# Side-chain substitutions in a minibinder against CF8_3147

Target, the UPF0225 protein CF8_3147 from Actinomycetes (possibly one domain of it): MFTRDCPCGSASTYDSCCGPLHRGTALATTPEQLMRSRFAAYAVGETDYVFRTWHPRTRPDDLAPEPGLTWTRLEVLDATGDEVEFVAHYDSPSGVGSLHERSVFAQRGGRWVYVGVAPQSGERSVRQ

Starting binder, 63 residues: QKKNRVKYEFSFIVEIDGEDRLFFVYVFEDGQYLVFIPGFVWLKDEKVLKKVIRISKKYLASQ

Here is the predicted structure of the unmutated complex.
């Protein structure tokens, strides 16, 4: 049996989990589902989906794929209100690591979109 | 697994072109740097990358 687990870590196949969202036949219904679907989009190269689900005010100018970097695993730590906290694991030309972020989401026109990083009291901040 | 591993990780807010921007910095055991911006975007701008790395080195030297 050939099944490809969804990169988002849901234990479902890509085609039954994030695929419909990427193809535009379904919409994310929660911030957690949007977060998982955006991670999967990075992992499989669905750049248009990443663009379409980003708040225009905060979206970077260039969303081209990052050569040599592979997103390998997602761990969702908390999904409360319009925020999702997670650890995203990567393998890169520099080495293996993980990114920890608490993301904020909002609804625009009945669709969830990524806004940015939630204020976190434990993070270091250095102004230049 | 023989891959280089992250030794330090921290973040900065840096003013770029009049706007505050957040950067996530990862320093590997062999001294290599990897820098992201929010939303899993790899920092590609070489001038900004140099600035963030310079600030990171200054920060690490102060620890």
């Amino acid at each position: 049996m050939f099944t490809r687990d969804c990169p988002c870590g849901s234990a479902s196949t890509y085609d039954s989990c994030c695929g419909p969202l990427h193809r535009g036949t379904a919409l994310a219904t929660t911030p957690e589902q949007l977060m998982r679907s955006r991670f999967a989009a990075y992992a499989v190269g669905e750049t248009d989906y990443v663009f379409r689900t980003w708040h225009p005010r905060t979206r970077p100018d260039d969303l081209a794929p990052e050569p040599g970097l592979t997103w390998t695993r997602l761990e969702v730590l908390d999904a409360t209100g319009d925020e999702v906290e997670f650890v995203a694991h990567y393998d890169s030309p520099s080495g293996v690591g993980s990114l920890h972020e608490r993301s904020v989401f909002a609804q625009r026109g009945g669709r969830w979109v990524y806004v940015g990083v939630a204020p976190q009291s434990g993070e270091r901040s250095v102004r230049q | 697994q023989k891959k280089n591993r992250v030794k330090y990780e921290f973040s900065f807010i840096v003013e770029i072109d009049g706007e505050d921007r957040l950067f996530f910095v990862y320093v590997f055991e062999d001294g290599q740097y990897l820098v992201f911006i929010p939303g899993f975007v790899w920092l590609k701008d070489e001038k900004v990358l140099k600035k963030v790395i310079r600030i990171s080195k200054k920060y690490l030297a102060s620890q």

The target site combines hydrophobic strand residues (Trp71, Phe86, Tyr90, Leu99, Val117) with helical Tyr42, acidic Glu101, surrounding loops and the C-terminal tail. All structures and outcomes here are model predictions, so experiments might show different effects on binding. Each mutant is made from the baseline, the best design so far, and compared with it.

## 1. p.Ile37Asn

Binder Ile37, in strand 3, rests against target Pro60. Predicted affinity decreases, and the baseline stays. The mutant has no reliable pose, but a polar amide plausibly suits the proline ring less well than isoleucine does.

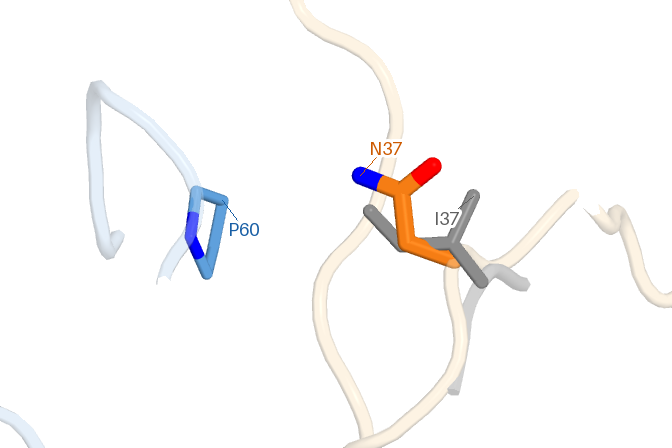
The p.Ile37Asn substitution, with the old side chain gray, the new one orange and target Pro60 blue. The close-ups each come from a single predicted structure, whose polar contacts are dashed; some don't hold up in repeat predictions, and the text doesn't count them.

## 2. p.Phe12Met and p.Phe28Glu

Binder Phe12, in strand 1, touches target Val126, while Phe28, in strand 2, covers target Ser94 and Gly95. The pair comes out far behind in the prediction and cannot be placed confidently. Trading a flat ring for a charge may be costly, though neither substitution is tested alone.

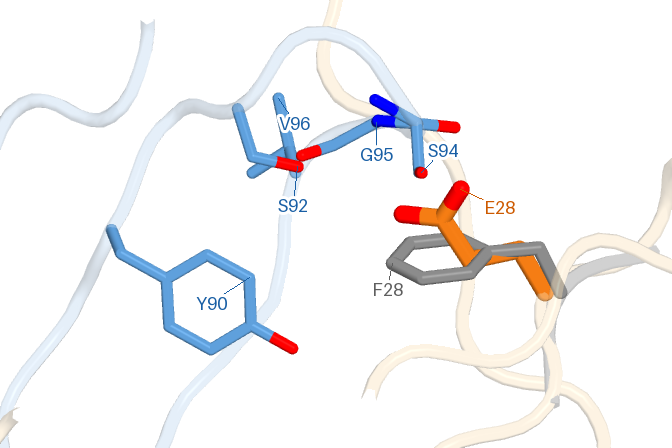
The p.Phe28Glu substitution, overlaid on the baseline pose near target Tyr90, Ser94 and Gly95.

## 3. p.Pro38Ser

Pro38, in the binder loop between strands 3 and 4, contacts target Val117. Predicted affinity decreases sharply, leaving the binding geometry uncertain. Proline restricts the backbone, so serine may loosen the turn as well as remove nonpolar surface.

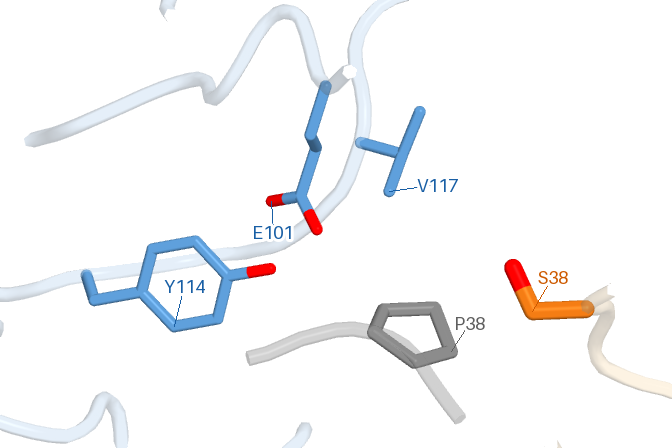
The p.Pro38Ser substitution on the baseline pose, with target Glu101, Tyr114 and Val117.

## 4. p.Phe24Pro

Binder Phe24, in strand 2, also lies against target Val117. The prediction puts this mutant far behind, without a dependable pose. Proline lacks a backbone NH for sheet hydrogen bonding and probably disrupts the strand.

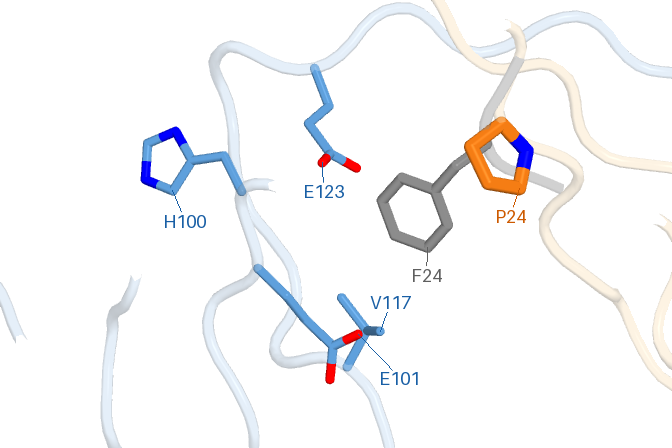
The p.Phe24Pro substitution on the baseline pose, near target Glu101 and Val117.

## 5. p.Gly39Val and p.Ile55Thr

The backbone of binder loop residue Gly39 hydrogen-bonds to target Tyr42, Glu101 and Tyr114. Ile55, in the binder helix, touches target Gln128. A large decrease in predicted affinity follows, and no clear pose emerges. Branched valine may distort the turn, although threonine could contribute to the loss.

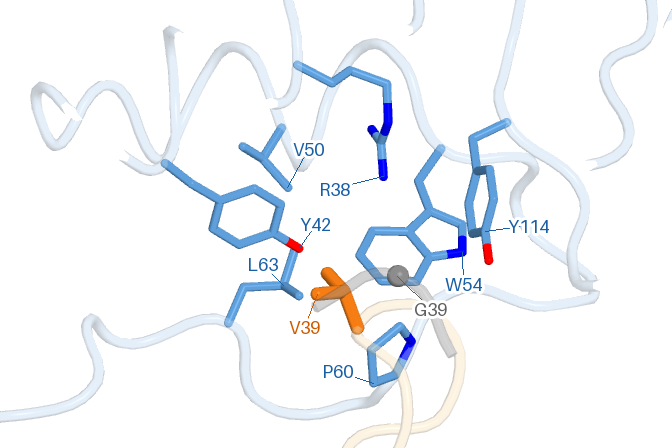
The p.Gly39Val substitution on the baseline pose, among target Tyr42, Trp54 and Tyr114.

## 6. p.Phe28Ser and p.Lys51Leu

Binder Phe28 covers target Ser94 and Gly95, whereas helical Lys51 only grazes target Gln128. This mutant falls far behind in the prediction, its placement unresolved. With Lys51 so peripheral, losing the ring is the likelier cause.

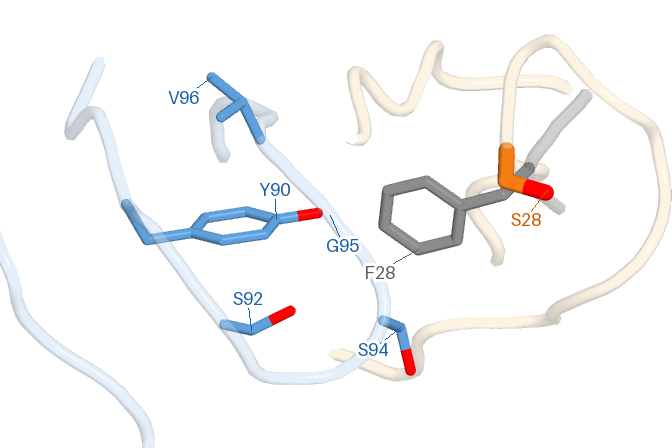
The p.Phe28Ser substitution on the baseline pose, beside target Ser94 and Gly95.

## 7. p.Ile13Pro and p.Phe28Asp

Binder Ile13, in strand 1, brushes target Ser125 to Arg127, and Phe28 lies over target Ser94 and Gly95. Predicted affinity decreases steeply, with no trustworthy pose. Either a proline within a strand or a carboxylate replacing a packed ring could explain it.

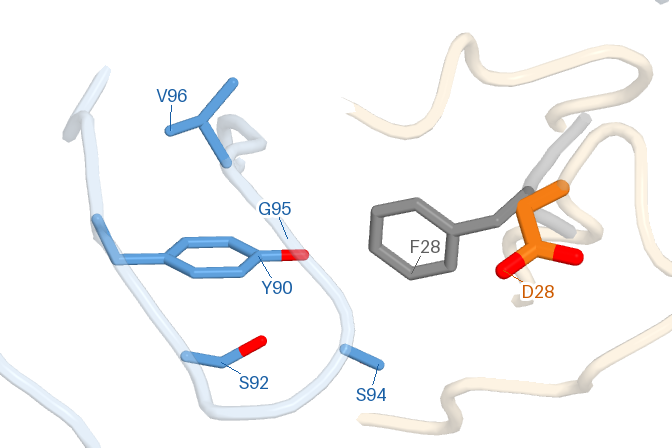
The p.Phe28Asp substitution near target Tyr90, Ser94 and Gly95.

## 8. p.Phe12Trp and p.Phe40Met

Binder Phe12 touches target Val126. Phe40, in binder strand 4, occupies a target pocket lined by Met35, Tyr42, Trp71, Phe86, Ala88 and Leu99. The mutant comes out far ahead in the prediction and becomes the baseline.

Met40 exchanges target Met35 for Phe39 and keeps the other pocket contacts, while Trp12 has no steady partner. Elsewhere, binder Trp42 gains target Leu69, and binder Tyr26 loses target Ser98. Flexible methionine may fit the pocket better than a rigid ring, but its effect is not isolated.

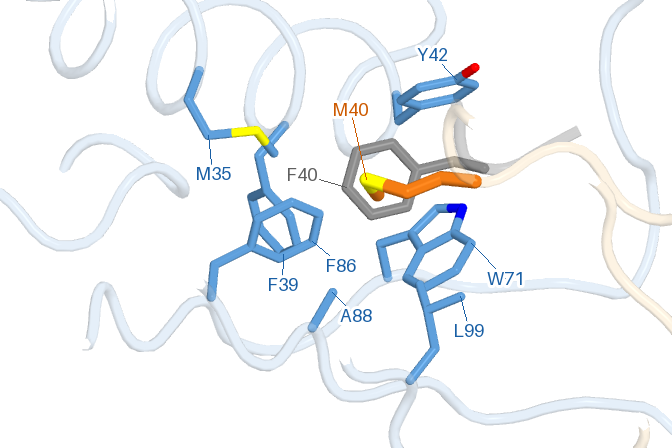
The p.Phe40Met substitution among target Phe39, Tyr42, Trp71 and Phe86.

## 9. p.Tyr8Glu

Binder Tyr8, in strand 1, makes no consistent target contact. Predicted affinity decreases greatly, and the pose becomes uncertain. Contacts do not explain this; the ring may support the binder's own fold.

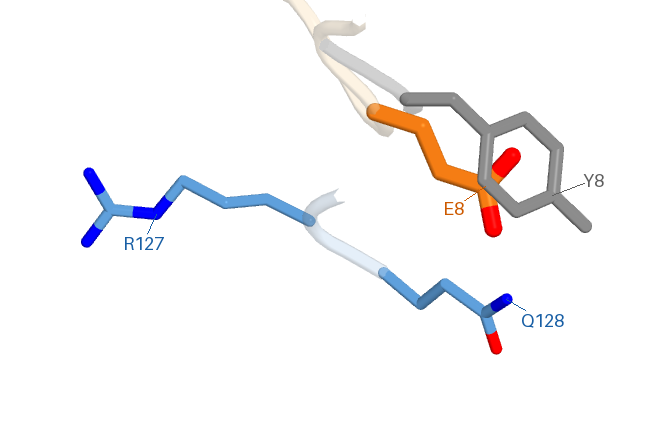
The p.Tyr8Glu substitution on the baseline pose, with target Arg127 and Gln128.

## 10. p.Trp12Ile and p.Ile55Glu

Neither binder Trp12 nor Ile55 steadily touches the target in this baseline. Predicted affinity increases, and both substitutions carry forward.

Ile12 meets target Val126 and Gln128, and Glu55 also reaches Gln128. Binder Tyr26 gains packing and a hydrogen bond with target Ser98, while binder Asn4 loses its backbone bond to target Val96. Strand-favoring isoleucine may help seat the target's tail, and glutamate may suit its polar end.

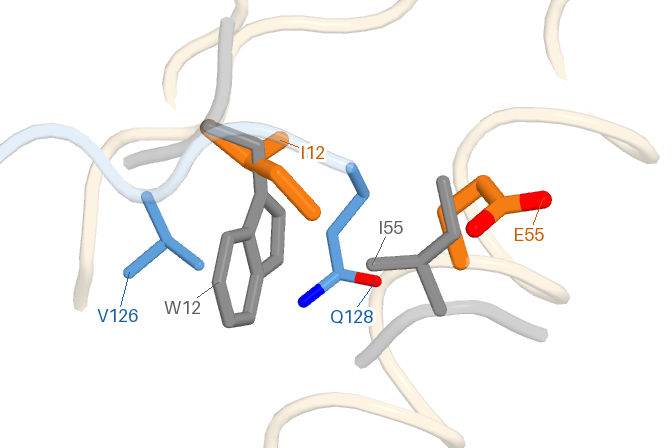
The p.Trp12Ile and p.Ile55Glu substitutions beside target Val126 and Gln128.

## 11. p.Tyr26His

Binder Tyr26, in strand 2, contacts target Ser98 and Leu99 and hydrogen-bonds to the Ser98 backbone. Histidine comes out ahead in the prediction and joins the baseline.

His26 keeps Leu99 but leaves Ser98 to pack against and hydrogen-bond with target Tyr90. Binder Phe24 gains Leu99, binder Phe28 gains Tyr90, and the bond from binder Asn4 to target Val96 returns. The smaller polar ring probably lets its neighbors settle closer.

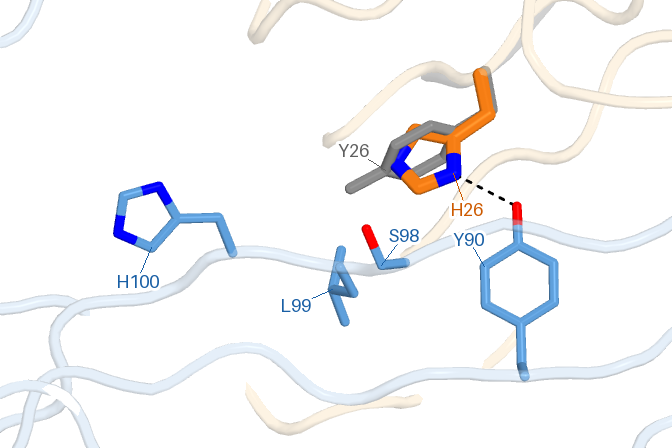
The p.Tyr26His substitution with target Tyr90, Ser98 and Leu99.

## 12. p.Ile13Thr and p.Gly39Leu

Binder Ile13 now packs against target Ser125 and Arg127 and pairs its backbone with target Val126 and Gln128. Binder Gly39 bonds to target Tyr42, Glu101 and Tyr114. The mutant lands far behind in the prediction.

Thr13 keeps only the backbone pairing. Leu39 adds packing, including on target Met35, Arg38 and Phe86, but loses the Tyr114 hydrogen bond, and binder Met40 loses Phe86. Leucine may crowd the pocket, though the lost tail packing could also matter.

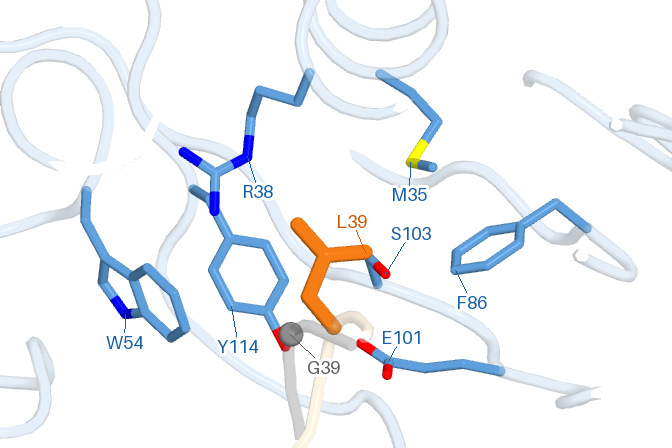
The p.Gly39Leu substitution among target Met35, Arg38, Phe86 and Tyr114.

## 13. p.Lys3His and p.Phe24Ala

Binder loop residue Lys3 forms a salt bridge with target Asp91 and touches Val96. Binder Phe24 contacts target Leu99, Glu101 and Val117. Predicted affinity is essentially unchanged, so the baseline stays.

His3 has no lasting contact, Ala24 only skims Leu99, and binder Asn4 gains packing on target Ser94. The salt bridge and ring appear dispensable, suggesting that proline's earlier cost at position 24 comes from the backbone.

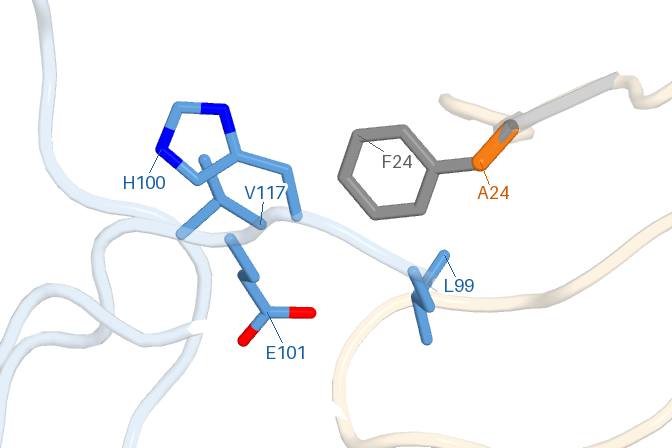
The p.Phe24Ala substitution near target Leu99, Glu101 and Val117.

## 14. p.Phe24Tyr and p.Tyr59Val

Binder Phe24 touches target Leu99, Glu101 and Val117, and helical Tyr59 meets target Val126 and Gln128. The prediction is about level, and neither substitution is kept.

Tyr24 adds a hydrogen bond to Glu101 but loses Val117. Val59 retains both tail contacts, while binder Ile12 loses Val126. Gains and losses may cancel.

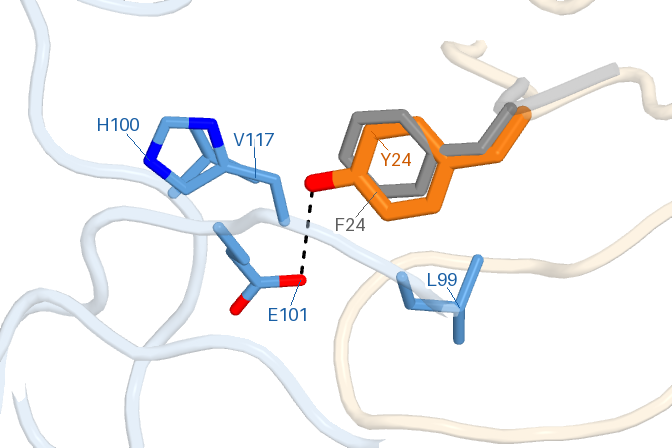
The p.Phe24Tyr substitution beside target Leu99, Glu101 and Val117.

## 15. p.Trp42Tyr and p.Tyr59Trp

Binder Trp42, in strand 4, leans on target Glu66 and Leu69, and Tyr59 on target Val126 and Gln128. Predicted affinity hardly moves, leaving the baseline in place.

Tyr42 has no steady partner, Trp59 preserves the tail contacts, and binder Lys44 gains a hydrogen bond to the target Ala64 backbone. This part of the interface seems adaptable.

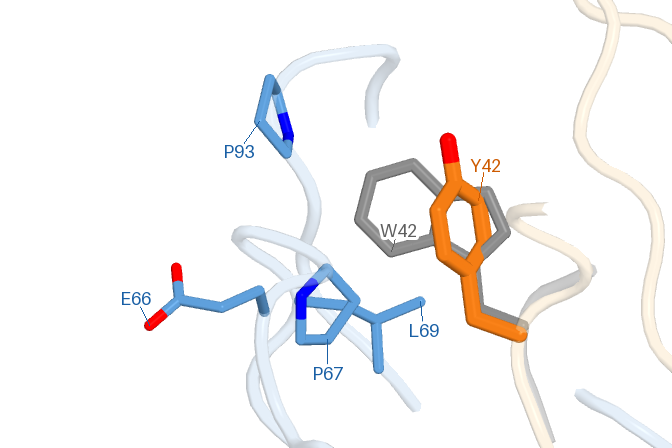
The p.Trp42Tyr substitution near target Glu66 and Leu69.

## 16. p.Gly39Tyr and p.Lys44His

Binder Gly39 bonds to target Tyr42, Glu101 and Tyr114, while loop residue Lys44 touches target Glu66. This mutant comes out behind in the prediction.

His44 hydrogen-bonds to Glu66. Tyr39 packs widely and bonds to the target Met35 backbone, but loses the Tyr114 hydrogen bond. Binder Phe24 loses target Glu101 and Val117, and binder Met40 loses target Leu99. A side chain at position 39 again seems to disturb existing interactions, though histidine's share is unknown.

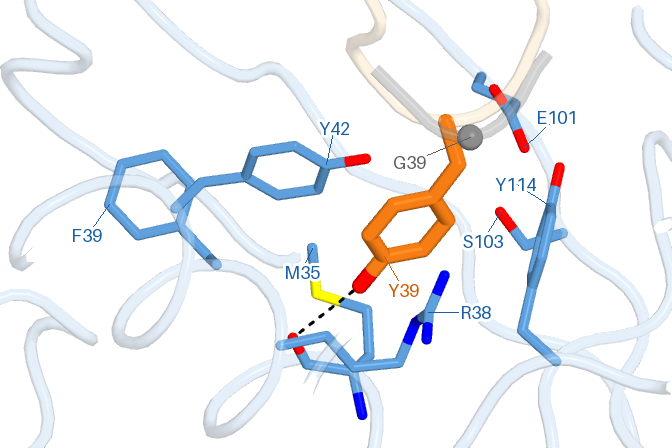
The p.Gly39Tyr substitution among target Met35, Tyr42, Glu101 and Tyr114.

## 17. p.Leu34Val

Binder Leu34, in strand 3, sits against target Tyr90. Predicted affinity stays about the same, and leucine remains. Val34 still reaches Tyr90, although binder Arg5 loses target Val96. The shorter hydrophobic side chain apparently suffices.

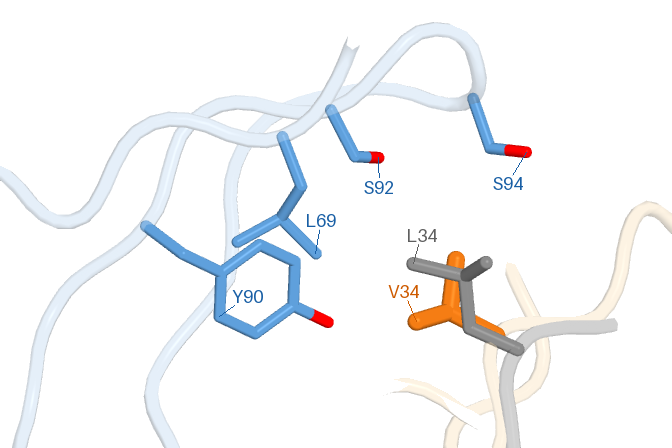
The p.Leu34Val substitution beside target Leu69 and Tyr90.

## 18. p.Phe28Met and p.Val41Ile

Binder Phe28 contacts target Tyr90, Ser94 and Gly95, and Val41, in strand 4, touches target Trp54. The mutant roughly ties in the prediction and is not carried forward.

Met28 loses Tyr90 but still covers the loop, Ile41 adds target Tyr42 and Leu63, and binder Gln32 loses its packing on Ser94. Methionine may supply nonpolar cover that glutamate, serine and aspartate cannot.

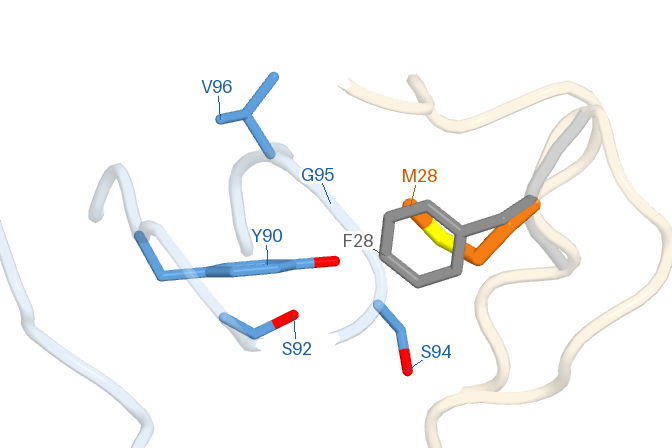
The p.Phe28Met substitution near target Tyr90, Ser94 and Gly95.

## What the target wants

Mutant 11 is the best design overall, far ahead of the start in the prediction and with a confidently modelled interface. Relative to the start, it carries p.Phe12Ile, p.Tyr26His, p.Phe40Met and p.Ile55Glu.

Final binder: QKKNRVKYEFSIIVEIDGEDRLFFVHVFEDGQYLVFIPGMVWLKDEKVLKKVIRESKKYLASQ

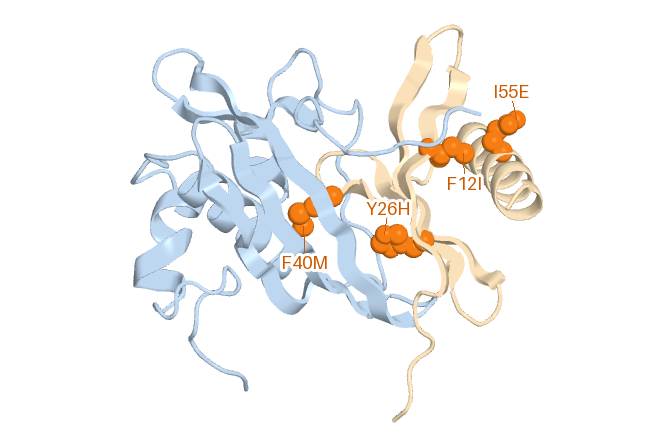
The final complex, with the target pale blue, the binder pale orange and side chains that differ from the start as orange spheres.

The predictions favor a binder turn of Pro38 and Gly39 that offers its backbone to target Tyr42, Glu101 and Tyr114. Hydrophobic residues flank it: Phe36, Ile37 and Met40, the last filling the pocket around target Trp71 and Phe86. Near target Tyr90, they favor a hydrogen-bonding histidine at binder position 26, a sizeable nonpolar residue at 28 and an aliphatic one at 34. Along the target's tail, they favor backbone pairing with strand 1, accompanied by binder Ile12, Ile13 and Glu55. Support for Met40, Ile12 and Glu55 comes only from paired substitutions.

Binder positions 3, 24, 41, 42 and 59 tolerate some variation. The predictions disfavor proline within strands, polar replacements at 37 and 38, and glutamate in place of Tyr8. Paired substitutions also argue against small polar or acidic residues at 28, and against replacing Gly39 even when the new side chain adds contacts.